User: How does an antibody grip a loop-rich surface that mixes an exposed phenylalanine with small polar residues and positive charges? That is the site on the POTRA domain of the cell division protein DivIB from Paenibacillus polymyxa.

Target: SRVSEIRFDGNVFSTRDQLLNRSGLAVGDQYFGVSSSDISEKLREIQSIQQVTVDKQFPGIIAIHIKEF

Starting antibody Fv: VH: EVQLVESGGGLVQPGGSLRLSCAASGFTFSDYPMNWVRQAPGKGLEWVGQIDTEYNDGTTHYAESVKGRFTISRDDSKNSLYLQMNSLKTEDTAVYYCARLDVDWSGTIDYWGQGTTVTVSS VL: DIVMTQTPLSLSVTPGQPASISCKSSQSLEEFDGGYDLNWVLQKPGQSPQRLIYEGSNRFSGVPDRFSGSGSGTDFTLKISRVEAEDVGVYYCMQQRDEDTFGQGTKLEIK

Here is the predicted structure of the unmutated complex.
């Protein structure tokens, strides 16, 4: 299976493009190759982001919930 | 060289329990989701379930036929995959294979073990 | 669950002749990019299953080029251009769109 949809919510200061670029996550990635902990670690390096929760929803949805300062 | 070696199969009565092991070598086991697949005598392949890596919280998925009775676990420090089988039924009689999911290119099972035989009979 | 139906269930082929195995899914296996979440597996007599084809048409390393996969949507085909004695075994298609499920298998024998 491959990633078909990437959802972000809770981002106010960070943009969708910023989040995609920083995480390296893309539609078409191998679903099972997506690391929730790796995404969380990369996105937390963005100064505005306090907390990241990654919810992988088989077969192809990656939902990312952002909390900013 | 990737190797997967199952063990723990045997004869057990209906309602009994059995624990299968799969020893992995030749790759970084902790990086790969793992599967159990079974094959009843004279029948085709049937997927049993999957366990993801600890990078994805070790999330498990099961075929409906085994849900609630079978539990997949892994111990990355021992390069080992496990299948705990409870409330066994005669229809669980099969050769059980462990199989690696390739996450780099194919996104599917790329290596299989030799299998271990489970016989559930009264 | 997605049901995978293979035809034929048994195939007897003269060495050097082509073989064709059909696999049909109850739901589309097409991914967003035009690829297919359909794989082929071979189990030779007395052996464990082994990988052949992934994403509909891609051969795994070491798989001879006489094996080819094709198809789209719900209809897929595995072809062997010239069957050899070593090709004997049971061929399974497998989907990964909604839990893994296998077709019933197609037994290939040599006449």
């Amino acid at each position: 299976s491959r990633v078909s949809e990437i959802r972000f919510d809770g981002n106010v200061f960070s943009t969708r493009d910023q989040l995609l670029n920083r995480s390296g996550l893309a539609v078409g990635d191998q679903y099972f190759g997506v690391s929730s902990s790796d995404i969380s670690e990369k996105l937390r390096e963005i100064q505005s982001i306090q907390q990241v929760t990654v919810d992988k929803q088989f077969p192809g949805i990656i939902a990312i919930h952002i909390k900013e300062f | 060289e990737v190797q997967l070696v199952e063990s723990g199969g045997g004869l057990v009565q209906p309602g009994g329990s059995l624990r299968l092991s799969c020893a992995a070598s030749g790759f970084t086991f902790s990086d790969y989701p793992m599967n159990w697949v079974r094959q009843a005598p004279g029948k085709g392949l049937e997927w049993v379930g999957q366990i993801d890596t600890e990078y994805n919280d070790g999330t498990t998925h099961y075929a409906e036929s085994v849900k609630g009775r079978f539990t997949i676990s892994r111990d990355d420090s021992k390069n080992s995959l496990y299948l705990q089988m409870n409330s066994l039924k005669t229809e669980d009689t099969a050769v059980y294979y462990c199989a690696r999911l390739d996450v780099d290119w194919s996104g599917t099972i790329d290596y299989w073990g030799q299998g271990t035989t489970v016989t559930v009979s009264s | 669950d997605i049901v995978m139906t293979q035809t034929p269930l048994s195939l007897s082929v003269t060495p050097g002749q082509p073989a064709s195995i059909s696999c049909k899914s109850s739901q589309s296996l097409e991914e967003f990019d035009g690829g297919y979440d359909l794989n082929w597996v071979l189990q030779k007599p007395g052996q464990s299953p082994q990988r052949l084809i992934y994403e509909g048409s891609n051969r795994f390393s070491g798989v001879p080029d006489r094996f080819s996969g094709s198809g789209s949507g719900t209809d897929f085909t595995l072809k062997i251009s010239r069957v050899e004695a070593e090709d004997v075994g049971v061929y399974y298609c497998m989907q990964q769109r909604d839990e893994d499920t296998f077709g019933q298998g197609t037994k290939l024998e040599i006449k």

Expert: It needs nonpolar cover for the ring and partners for the polar groups. At the start, the heavy chain surrounds target F32, while the light chain meets target S1 and R2, numbering sequentially along each chain. All structures and outcomes here are computational predictions, not measurements.

User: What's the predicted binding verdict on heavy-chain G107->S/light-chain D37->L?

Expert: Unfavorable: much weaker predicted binding. Light-chain D37 hydrogen-bonds to target S1, which a leucine side chain cannot do, and heavy-chain G107 grazes target S1 and Q30. The design has no reliable modelled pose, and either swap could be responsible.

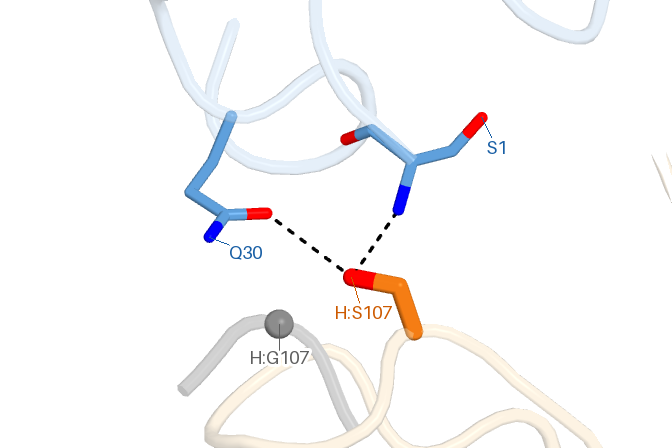
Heavy-chain G107->S near target S1 and Q30, with the old side chain gray, the new one orange and target residues blue. These views use one predicted model apiece and draw its polar contacts as dashes; only those that persist from model to model count as bonds in the text.

User: What verdict would you give heavy-chain L101->I?

Expert: Unfavorable; predicted binding goes down. The leucine rests against target F32. Isoleucine branches nearer the backbone and may fit less well, though the new complex is too uncertain to show this.

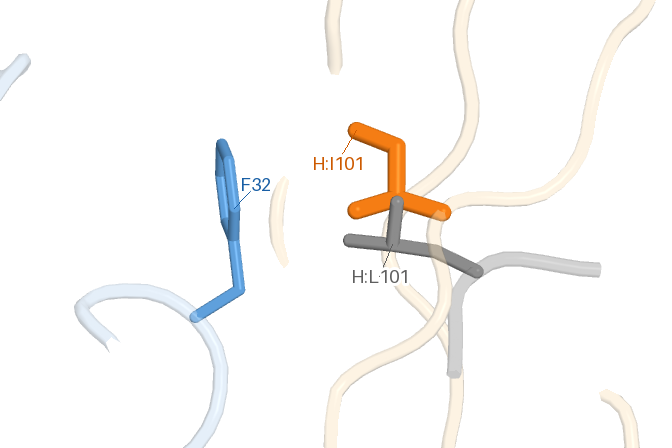
Heavy-chain L101->I with target F32.

User: So if I introduce heavy-chain S106->M, does predicted binding go down?

Expert: Yes, it is expected to drop. The serine only brushes target Q30, and this design cannot be placed reliably, so the contacts leave the loss unexplained.

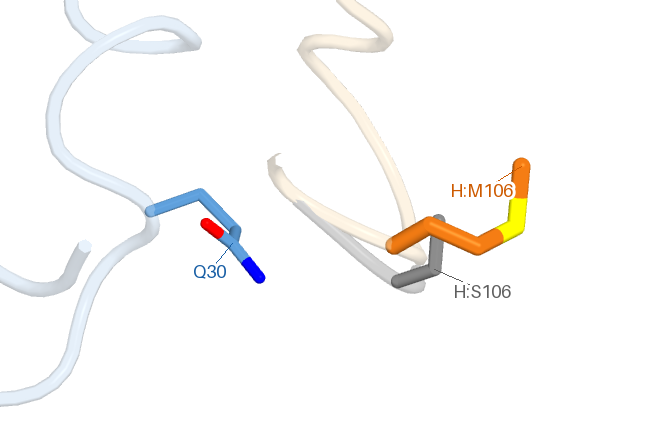
Heavy-chain S106->M with target Q30.

User: Is the light-chain G35->I design predicted to be a poorer binder than the running best?

Expert: No, it is modelled as a better binder and becomes the running best. Glycine has no consistent target contact, whereas isoleucine lies against target R2, plausibly along the arginine's hydrocarbon stem. Hydrogen bonds to the target S1 backbone also shift, from light-chain D37 and Q96 to heavy-chain G107.

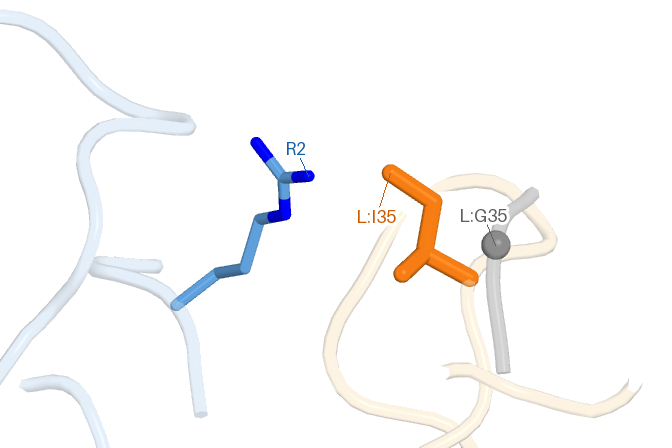
Light-chain G35->I with target R2.

User: What's the verdict on heavy-chain S106->E/light-chain I35->E?

Expert: Unfavorable: weaker predicted binding. Light-chain E35 gives up the packing against target R2 and forms no steady salt bridge in return. Heavy-chain E106, like serine, only skims target Q30. The lost packing is a plausible cause, but the swaps are not separated.

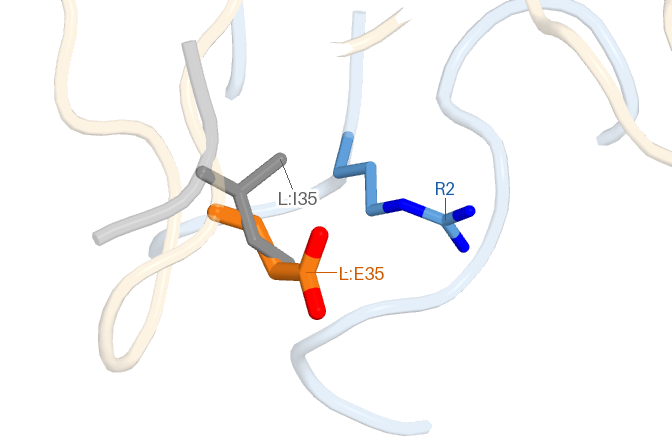
Light-chain I35->E with target R2.

User: How would you judge heavy-chain Y55->E?

Expert: Unfavorable; computed binding goes down. The tyrosine's backbone hydrogen-bonds to the backbone of target S36 and S37, while glutamate bonds to target S35 instead. That backbone pairing seems to be worth more than the gains, which include a salt bridge from heavy-chain D52 to target K56.

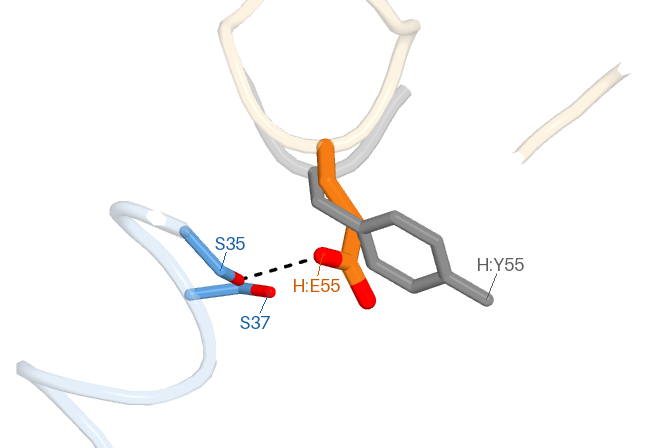
Heavy-chain Y55->E with target S35 and S37.

User: If I introduce light-chain E55->D, does modelled binding go down?

Expert: Yes, it is predicted to drop sharply. Both acids form a salt bridge with target R2, so the contacts don't account for the loss. Aspartate is one carbon shorter and may reach the arginine only with poorer geometry.

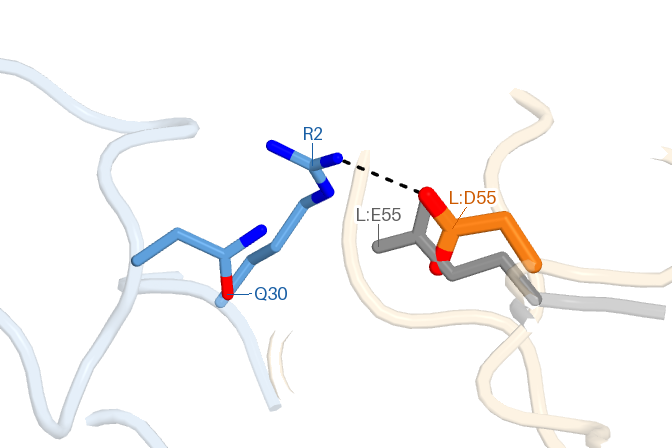
Light-chain E55->D with target R2 and Q30.

User: Is heavy-chain N56->Q/light-chain R97->I expected to bind more poorly than the running best?

Expert: Yes, it is a far poorer predicted binder. Heavy-chain N56 hydrogen-bonds to target V34 and S36 and leans on target K56. The longer glutamine bonds to the backbone of target F32 and V34 instead, and neighboring heavy-chain Y55 loses its bond to target S37. Light-chain position 97 stays peripheral with either residue, so suspicion falls on the glutamine, without proof.

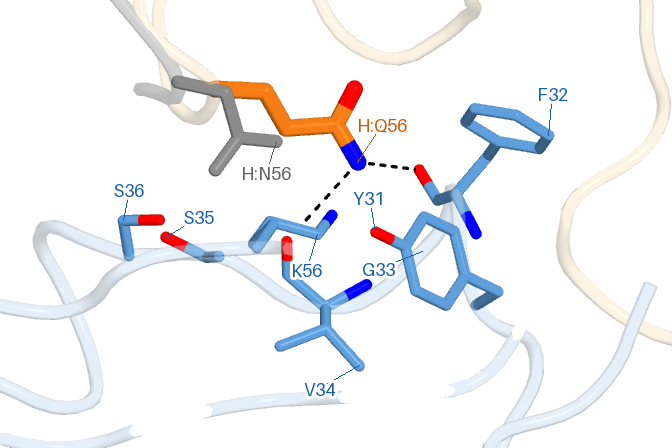
Heavy-chain N56->Q with target residues including F32, V34, S36 and K56.

User: What's the verdict on light-chain E31->T?

Expert: Favorable: stronger predicted binding, so T31 joins light-chain I35 in the running best. Threonine keeps the packing against target R2 and the hydrogen bond to its backbone, but no longer presses on target S1. Light-chain D37 regains hydrogen bonds to S1 as heavy-chain G107 loses its own. A smaller, neutral neighbor may let that aspartate settle into place.

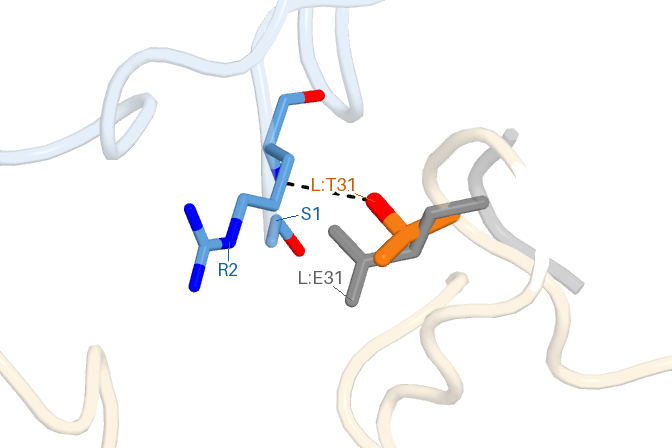
Light-chain E31->T with target S1 and R2.

User: What verdict would you give light-chain F32->M/R97->W?

Expert: Unfavorable; predicted binding falls steeply. Light-chain F32 spans target R2, V27 and G28, but methionine misses V27. Tryptophan meets target P59 just as arginine does, and light-chain E55 loses a hydrogen bond to target Q30. The phenylalanine's flat ring may cover its patch better, though the bulky tryptophan could also contribute.

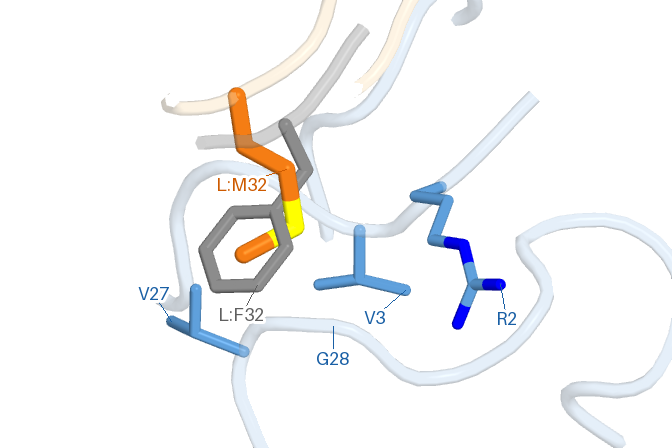
Light-chain F32->M with target R2, V3, V27 and G28.

User: So with heavy-chain W105->I/light-chain D100->F, does predicted binding go down?

Expert: No, it is computed to go up, and both swaps carry forward. Heavy-chain position 105 bonds to target Q30 through its backbone, which isoleucine preserves. Light-chain D100 has no lasting target contact, whereas phenylalanine settles against target F32, and light-chain Q96 gains a hydrogen bond to target S1. Extra nonpolar cover for the target's ring is an attractive explanation, but neither swap is tested alone.

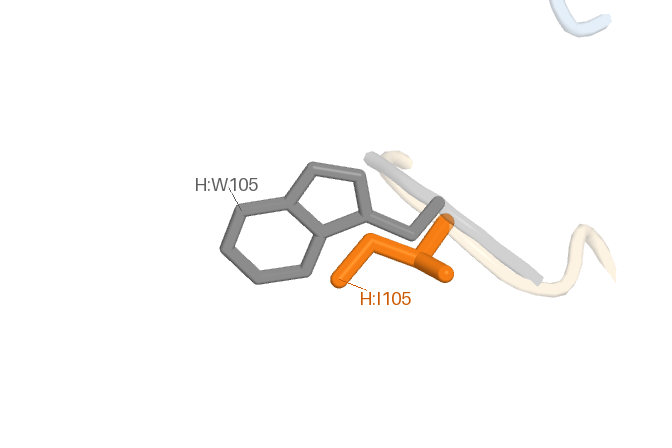
Close-up of heavy-chain W105->I, with no target residue near enough to draw.

User: Is light-chain E55->Y/F100->R a poorer predicted binder than the running best?

Expert: Yes, far poorer in the prediction. Tyrosine hydrogen-bonds to target R2 and Q30 but cannot reproduce glutamate's salt bridge with R2. The new arginine hardly reaches target F32, and light-chain I35 comes away from target R2. Charge pairing and aromatic packing disappear together, so their shares are unknown.

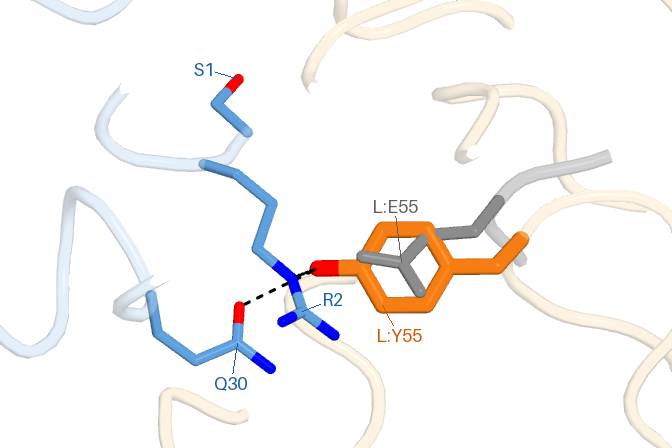
Light-chain E55->Y with target S1, R2 and Q30.

User: What's the verdict on light-chain D37->K/E99->M?

Expert: Unfavorable: much weaker predicted binding, with no dependable pose. Light-chain E99 only grazes target F58, while D37 hydrogen-bonds to target S1. A long, positive lysine probably disrupts those bonds. Both designs that replace this aspartate fare badly, although each carries a second swap.

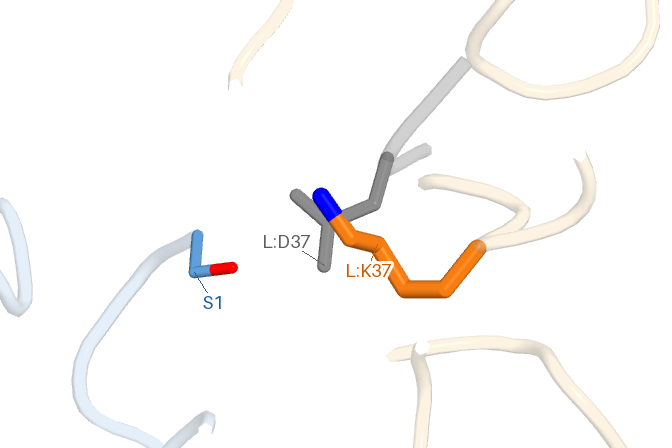
Light-chain D37->K with target S1.

User: How would you judge heavy-chain L101->I/G107->Y?

Expert: Unfavorable; modelled binding goes down a long way. Isoleucine still touches target F32, and tyrosine presses against target Q30, F32 and G33, where glycine makes little contact. However, heavy-chain I105 loses its bond to target Q30, heavy-chain Y55 its bond to target S36, and heavy-chain V103 its contact with target G33. The added ring may wedge the interface apart, though the isoleucine is also unfavorable alone in the starting design.

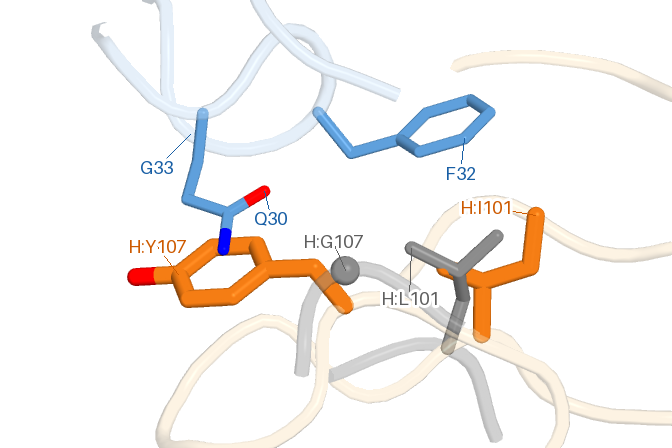
Heavy-chain L101->I/G107->Y with target Q30, F32 and G33.

User: If I introduce heavy-chain D104->K, does predicted binding go down?

Expert: No, it is expected to hold about steady, and the running best is unchanged. Either residue merely skirts target Q30, which may be why reversing the charge matters so little.

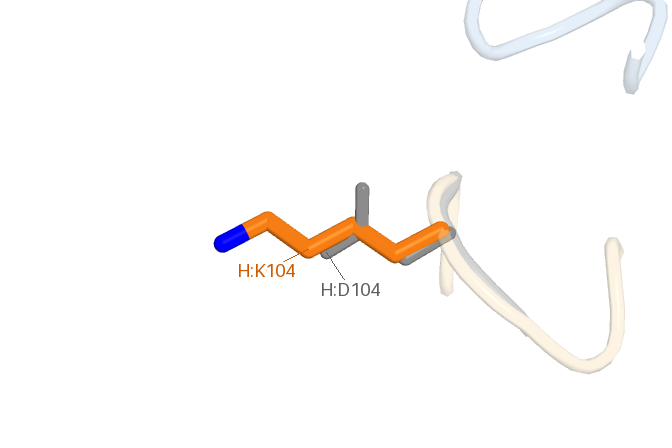
Close-up of heavy-chain D104->K, with no target residue near enough to draw.

User: Which design is best overall?

Expert: The one with heavy-chain W105->I and light-chain E31->T/G35->I/D100->F. It has a confidently modelled interface and is predicted to bind far better than the start.

Its sequence: VH: EVQLVESGGGLVQPGGSLRLSCAASGFTFSDYPMNWVRQAPGKGLEWVGQIDTEYNDGTTHYAESVKGRFTISRDDSKNSLYLQMNSLKTEDTAVYYCARLDVDISGTIDYWGQGTTVTVSS VL: DIVMTQTPLSLSVTPGQPASISCKSSQSLETFDGIYDLNWVLQKPGQSPQRLIYEGSNRFSGVPDRFSGSGSGTDFTLKISRVEAEDVGVYYCMQQRDEFTFGQGTKLEIK

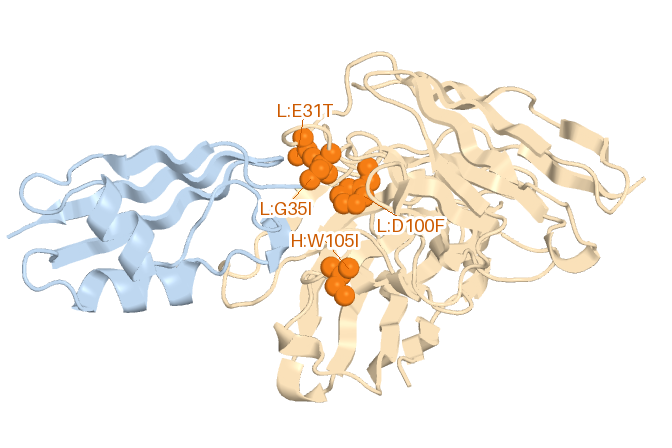
The whole final complex, with the target pale blue, the binder pale orange and side chains that differ from the start as orange spheres.

User: What does this target want from a binder?

Expert: The predictions favor nonpolar cover around target F32, from heavy-chain L101 and V103 and light-chain F100. At target R2, they favor a full-length glutamate at light-chain 55, with packing from light-chain T31, aromatic F32 and aliphatic I35. Short polar side chains appear to suit the serines: light-chain D37 for target S1, and heavy-chain N56 for target S36, beside the backbone pairing of heavy-chain Y55.

They argue against shortening light-chain E55, or placing glutamate at heavy-chain 55, isoleucine at heavy-chain 101 or methionine at heavy-chain 106. Less directly, the paired swaps warn against enlarging heavy-chain G107, lengthening heavy-chain N56 or removing the acids at light-chain 37 and 55.